The target is nucleoside diphosphate kinase from Megamimivirinae.

Target sequence: MQRTLVLIKPDAFERSLVAEIMGRIEKKNFKIVSMKFWSKAPRNLIEQHYKEHSEQSYFNDNCDFMVSGPIISIVYEGTDAISKIRRLQGNILTPGTIRGDLANDIRENLIHASDSEDSAVDEISIWFPETKMETDN

Starting antibody Fv, numbered sequentially along each chain: VH: EVQLVQSGAEVKKPGSSVKVSCKASGYFGKYVYLHWVRQAPGQGLEWIGEIESYFGDINYNQKFKDRATLTVDKSTSTAYMELSSLRSEDTAVYYCARMVDEDELRSIEEIWGQGTLVTVSS VL: DIQMTQSPSSVSASVGDRVTITCKASQGTSKSAAWYQQKPGKSPKLLIYAASNLESGVPSRFSDSGSGTDFTLTISSLQPEDFATYFCQQLFGKPTTFGGGTKVEIK

Predicted complex (target, then binder):
Amino acid sequence: MQRTLVLIKPDAFERSLVAEIMGRIEKKNFKIVSMKFWSKAPRNLIEQHYKEHSEQSYFNDNCDFMVSGPIISIVYEGTDAISKIRRLQGNILTPGTIRGDLANDIRENLIHASDSEDSAVDEISIWFPETKMETDN
Amino acid sequence: EVQLVQSGAEVKKPGSSVKVSCKASGYFGKYVYLHWVRQAPGQGLEWIGEIESYFGDINYNQKFKDRATLTVDKSTSTAYMELSSLRSEDTAVYYCARMVDEDELRSIEEIWGQGTLVTVSS
Amino acid sequence: DIQMTQSPSSVSASVGDRVTITCKASQGTSKSAAWYQQKPGKSPKLLIYAASNLESGVPSRFSDSGSGTDFTLTISSLQPEDFATYFCQQLFGKPTTFGGGTKVEIK
Repeated sequence: MQRTLVLIKPDAFERSLVAEIMGRIEKKNFKIVSMKFWSKAPRNLIEQHYKEHSEQSYFNDNCDFMVSGPIISIVYEGTDAISKIRRLQGNILTPGTIRGDLANDIRENLIHASDSEDSAVDEISIWFPETKMETDN
Repeated sequence: EVQLVQSGAEVKKPGSSVKVSCKASGYFGKYVYLHWVRQAPGQGLEWIGEIESYFGDINYNQKFKDRATLTVDKSTSTAYMELSSLRSEDTAVYYCARMVDEDELRSIEEIWGQGTLVTVSS
Repeated sequence: DIQMTQSPSSVSASVGDRVTITCKASQGTSKSAAWYQQKPGKSPKLLIYAASNLESGVPSRFSDSGSGTDFTLTISSLQPEDFATYFCQQLFGKPTTFGGGTKVEIK
């Protein structure tokens, strides 16, 4: 059983797609382990989440977007959760994926999912620090 | 840098099948979809379908569902498109393409194979 | 299937000209169209999606716009390397479909 971090982004809320996105993931038999609603995410958490992009020209615009409205942070668990949820996330040119079916924009693309085991561990520790502290004891 | 190298041109008779290969110069990458698109001479593009490079999940254009078969061999980083019951209107250049949303980079990385001419003639 | 009717089928133009290419979808959508460039004997190349988001390495003279059924690609000042065939693609209907192409030729 593997865990991954998902963020439901502000554009999903604005476009009323939160239930549709979560529904697609649940239909693949991934279980919600932890979930937090953020009416506005703290900018420092968003900057930590995207720290590997801090040198990019779009970094500040992306962080501005991610704090522009509500988000949900979710830990999903299941067999091969990292790779399978990334496949379900997909891309805007691939029909049948969340982004391919639902996203209108490559900039505002509805969902984030961790792309590796190392990223998943790091991202879960950012959004759910209480869970990591619990397991270290 | 990934490159996609496709198999060579083929001449086929009506009613036969063709299998076109698409080999990545290294590793496909995780979380990647390989698309198959064809272009008849002097015409636009037509989407055949896509296959996910690791687990092999497939989505076909319904027009081709009964005749096309997409597969991936992970060990050789090679994708295949087989089209059966060939007709003259299947004469086209067949392309594979790797498409990845570079996530929060706000760009799409796209790499195409060089194309494979399939000629169907009696 | 959603049909993409692309016009014109060809245009003769000079370096420095503004070139406008249109696609009409048979069914309205909130999604942007994707646009591809193809030179003779070469594979297509993605140029643009979502109006303001250019593919890496694509010059800023390319822009797109549109909503509903009408989509436009504009080349603001045509350069010698821009003589090619251009295709639109709709991404919301199943299957995804392409326009018939517009050949941009030297006048």

All structures and binding outcomes here are computed predictions, and none has been measured.

## Heavy E52→K + V100→I

In the starting antibody, our first reference, heavy E52 forms a salt bridge with target R87, and heavy V100 grazes target N91. Where should heavy E52→K + V100→I rank in predicted binding?

Far below the reference. No reliable bound structure emerges. Lysine probably repels the target arginine, although the isoleucine may share the blame.

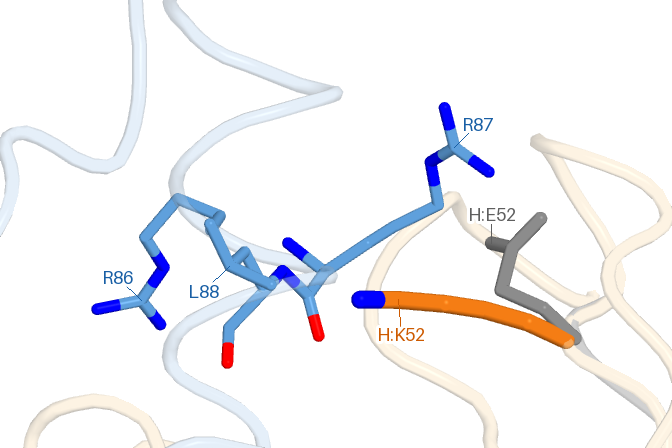
Heavy E52→K laid onto the reference pose near target R86, R87 and L88, with the old side chain gray, the new one orange and target residues blue. Throughout, dashed lines are the polar contacts of just the one model drawn; the text follows the consensus of the predictions, so the two can differ.

## Heavy F55→Y + L105→R

Heavy F55 rests against target D80 and R87, and heavy L105 against target H53 and Y58. Does heavy F55→Y + L105→R improve or worsen binding?

It greatly improves predicted binding, and this design becomes the reference. The tyrosine meets target S83 and R87, while the arginine lies against target Y58. Heavy D101 and E104 gain hydrogen bonds, though heavy E52 loses its salt bridge. More polar side chains may suit these polar patches, but neither swap can be credited alone.

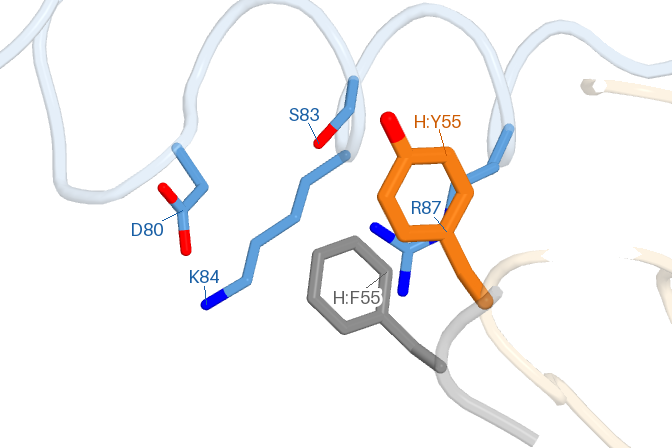
Heavy F55→Y beside target D80, S83, K84 and R87.

## Light T96→A

Light T96 sits against target P95. How would light T96→A change the interaction?

It likely wouldn't, so the reference stays. Alanine hardly reaches the proline, but light L91 now touches it, perhaps making up for the shorter side chain.

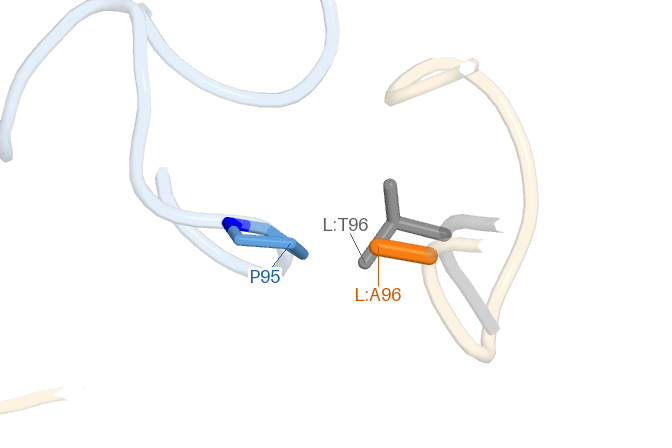
Light T96→A beside target P95.

## Heavy I108→L + light N53→L

Heavy I108 nestles against target I92, L93 and I106, while light N53 brushes target N104 and D105. Suppose we need a binder at least as good as the reference. Does heavy I108→L + light N53→L clear that bar?

Yes, it is predicted to match the reference, which we keep. Heavy L108 retains only target L93, and light L53 has no lasting contact. New hydrogen bonds to target Y50 and N62 may offset the lost packing.

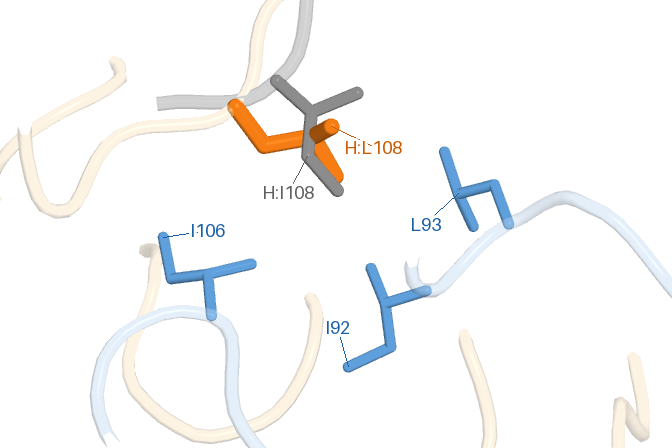
Heavy I108→L with target I92, L93 and I106.

## Heavy D57→Y + light K31→S

Heavy D57 pairs with the charge of target R87, and light K31 hydrogen-bonds to the target backbone at I92, R99, G100 and A103. How should heavy D57→Y + light K31→S rank?

Far below the reference in predicted binding, with no dependable model of the complex. Tyrosine cannot supply the negative charge, and serine is probably too short to reach those backbone carbonyls. Either loss could explain the drop.

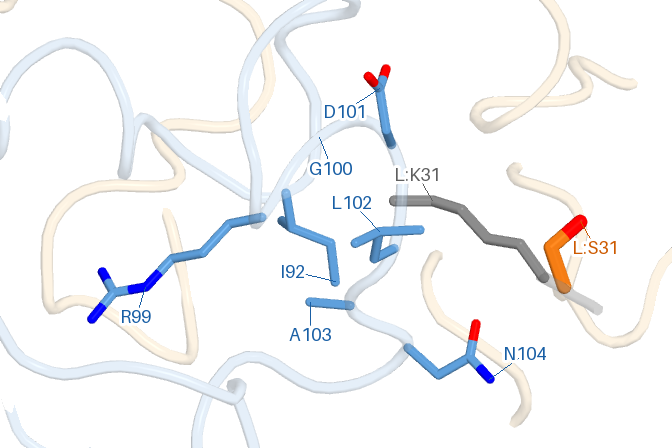
Light K31→S laid onto the reference pose, with target I92 and R99 through N104.

## Heavy M99→I + light L91→H

Heavy M99 and light L91 both touch target L93, and the methionine's backbone hydrogen-bonds to target N91. Does heavy M99→I + light L91→H help or hurt?

Neither: the prediction looks neutral, and the reference stands. The isoleucine still meets target L93, while the histidine bonds to the backbone of target I92, plausibly an even trade of packing for polar contact.

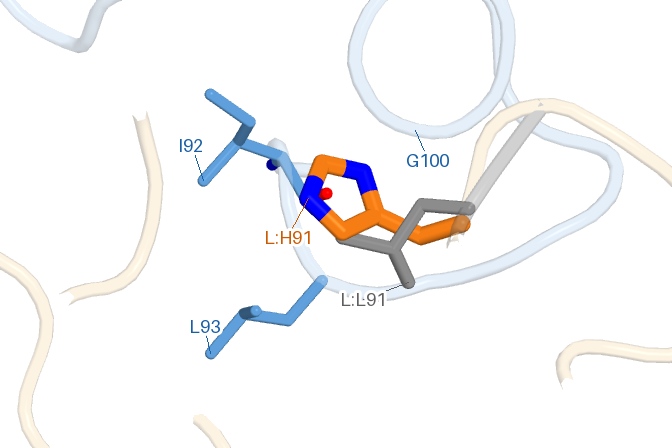
Light L91→H with target I92, L93 and G100.

## Light K94→V + P95→T

Light K94 only skims target D101, and light P95 makes no consistent contact. What would light K94→V + P95→T do to the interaction?

It is predicted to strengthen it, and both swaps enter the reference. The valine settles against target G96, the threonine grazes target P95, and light K31 and L91 gain packing. A compact side chain, release from proline's rigidity, or both may let this loop fit more closely.

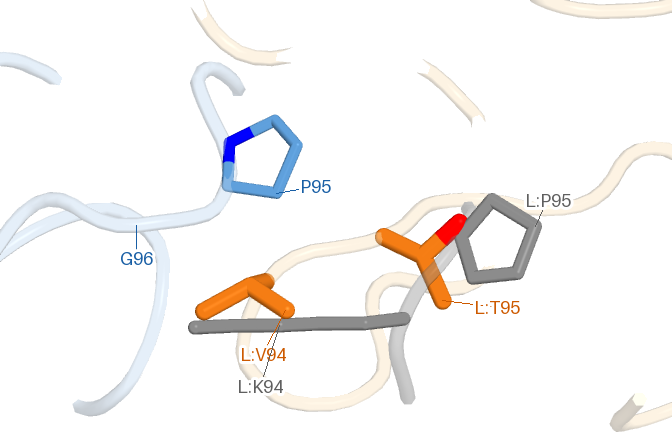
Light K94→V + P95→T near target P95 and G96, with the old binder laid onto the new pose.

## Heavy D101→N

Heavy D101 touches target N91 and I92, bonds to the latter's backbone, and forms a salt bridge with target R99. Is heavy D101→N at least as good as the reference?

Yes, it matches in predicted binding, though it is not carried forward. Asparagine only brushes target G90 and N91. The charge seems dispensable, perhaps because heavy D103 can also pair with target R99.

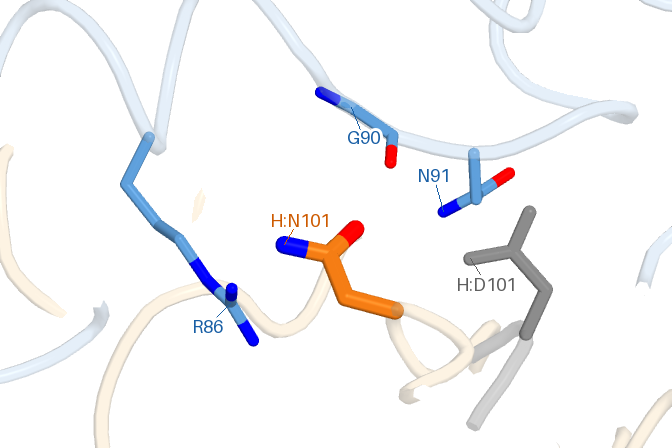
Heavy D101→N near target R86, G90 and N91, with the old binder laid onto the new pose.

## Heavy V32→S + R106→E

Heavy V32 has no stable target contact. Heavy R106 lies against target Y58, attracted by target D61 but close to the like charge of target R107. Where does heavy V32→S + R106→E belong in the ranking?

Level with the reference in predicted binding, so neither swap is kept. Glutamate now bridges to target R107 and sits near target D61. Either charge apparently finds both attraction and repulsion here.

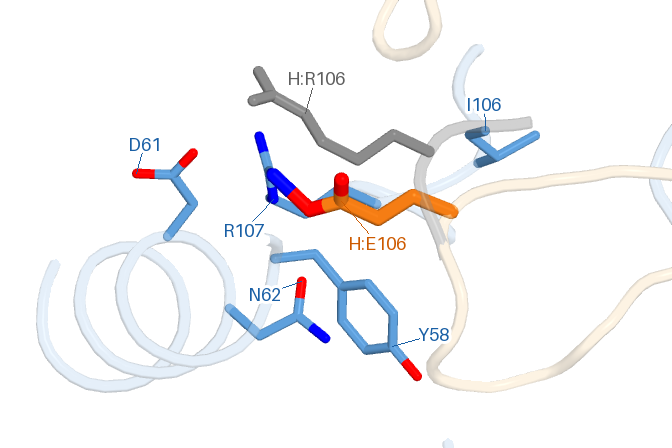
Heavy R106→E among target Y58, D61, N62, I106 and R107.

## Heavy I108→L + light T96→E

Heavy I108 contacts target I92, L93 and I106, and light T96 contacts target P95. Is binding better or worse with heavy I108→L + light T96→E?

It is predicted to be worse. The leucine loses target I106, while the glutamate still touches the proline. The same leucine appeared in a neutral design, so suspicion falls on placing a charge against a nonpolar ring, though the glutamate is not tested alone.

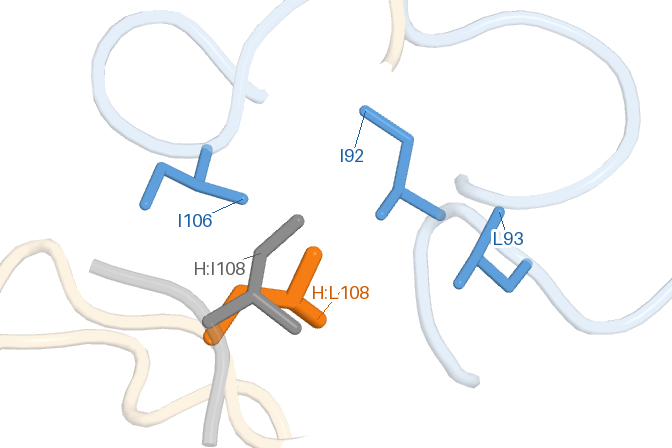
Heavy I108→L beside target I92, L93 and I106.

## Light L91→W

Light L91 lies against target L93, T94, P95 and G100. How would light L91→W alter the interaction?

No real change is expected, and the reference holds. Tryptophan keeps the packing with target L93 and P95 and bonds to the former's backbone, which may balance the contacts it gives up.

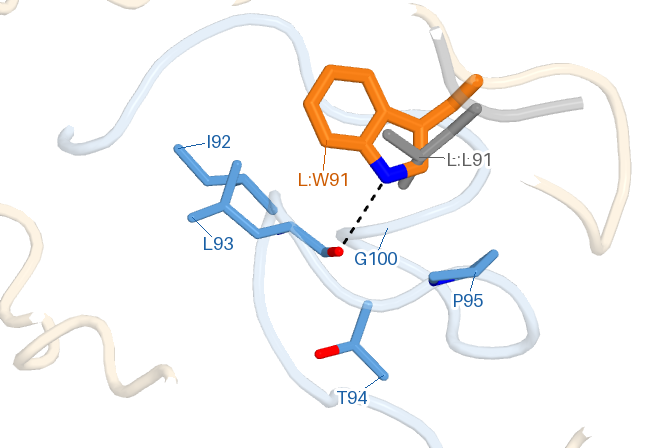
Light L91→W with target I92, L93, T94, P95 and G100.

## Heavy D103→E + light T95→I

Heavy D103 forms a salt bridge with target R99, and light T95 just reaches target P95. Does heavy D103→E + light T95→I meet the bar set by the reference?

No, its predicted binding falls short. The glutamate bridges to both target K9 and R99, and the isoleucine still grazes the proline. These contacts do not explain the decline.

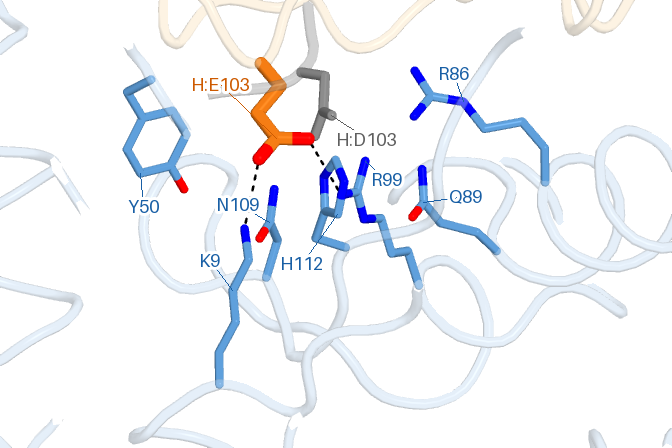
Heavy D103→E among target K9, Y50, R86, Q89, R99, N109 and H112.

## Heavy Y31→Q + E104→T

Heavy Y31 spreads across target S83, R86, R87 and D115. Heavy E104 touches target Y50, and its backbone bonds to target N62. How would you rank heavy Y31→Q + E104→T?

The prediction puts it far below the reference. Glutamine holds only target S83, while threonine contacts target Y50, H53 and Y58. Losing the broad aromatic surface, the acid near target K9, or both is the likely cause.

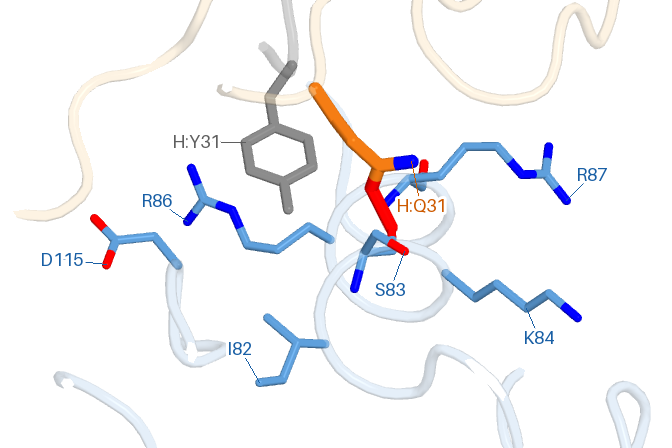
Heavy Y31→Q with target I82, S83, K84, R86, R87 and D115.

## Light E55→W

Light E55 makes no regular contact with the target. Does light E55→W improve binding or worsen it?

Neither, by prediction, so the reference is unchanged. Tryptophan reaches target I106, but a contact at the rim may bury too little surface to matter.

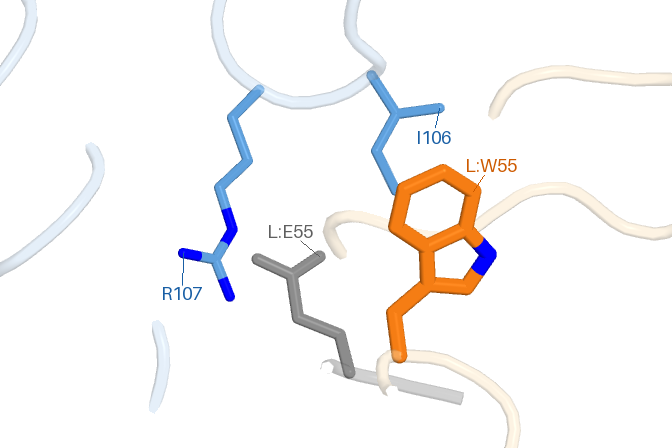
Light E55→W near target I106 and R107.

## Light G93→I

Light G93 shares a backbone-to-backbone hydrogen bond with target G96. How would light G93→I affect the interaction?

It is expected to strengthen it, and this design becomes the reference. Isoleucine rests against target D101, the backbone of light V94 bonds to that same residue, and light N53 bonds to target D105. Filling this space seems to outweigh the loss of the glycine's bond and of some polar heavy-chain contacts.

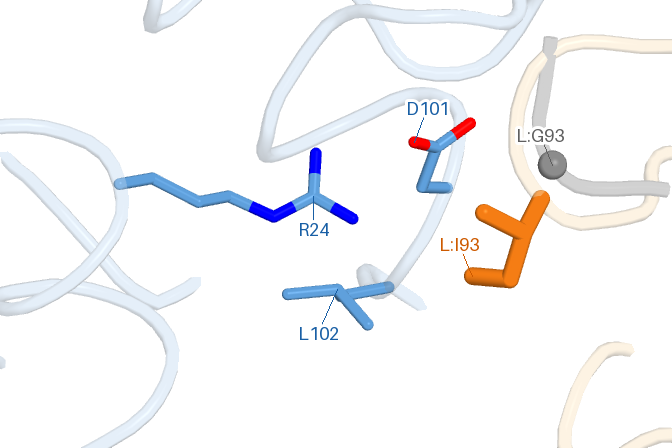
Light G93→I with target R24, D101 and L102.

## What the target wants

The best design combines heavy F55→Y + L105→R with light G93→I + K94→V + P95→T, and is predicted to bind far better than the start.

Its sequence: VH: EVQLVQSGAEVKKPGSSVKVSCKASGYFGKYVYLHWVRQAPGQGLEWIGEIESYYGDINYNQKFKDRATLTVDKSTSTAYMELSSLRSEDTAVYYCARMVDEDERRSIEEIWGQGTLVTVSS VL: DIQMTQSPSSVSASVGDRVTITCKASQGTSKSAAWYQQKPGKSPKLLIYAASNLESGVPSRFSDSGSGTDFTLTISSLQPEDFATYFCQQLFIVTTTFGGGTKVEIK

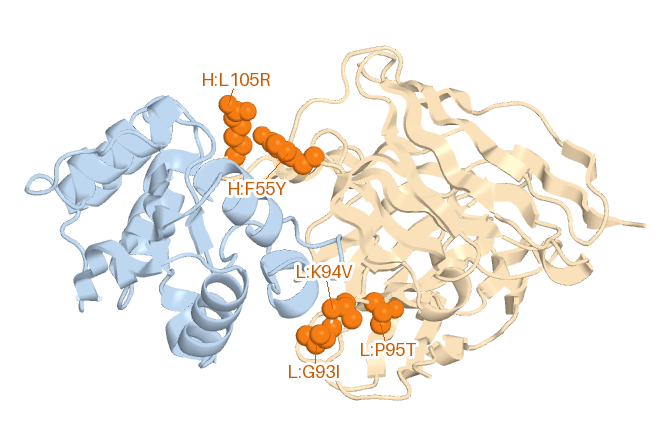
The final complex, with the target pale blue, the binder pale orange and side chains that differ from the start as orange spheres.

Around target S83, R86 and R87, the predictions favor aromatic and acidic partners: tyrosines at heavy 31, 33 and 55, and aspartate at heavy 57. They also favor keeping heavy D103 and E104 near target R99 and K9, and the long, positive light K31 among the target's backbone carbonyls. Heavy R105 lies against target Y58. These preferences rest on modelled contacts and paired swaps, so individual shares are uncertain.

Along the target stretch from I92 to D101, the predictions favor mostly nonpolar packing, supplied by heavy M99 and I108 and light L91, I93 and V94, with a small, uncharged residue at light 96. Isoleucine at light 93 is the only gain traced to a single swap. Light 55 and 91 and heavy 101 and 106 tolerate the changes tried.

The designs predicted to bind worse suggest avoiding a positive charge facing target R87, an acid against target P95, and the removal of heavy Y31, D57 or E104 or light K31. An extra salt bridge or a larger side chain does not by itself promise better predicted binding.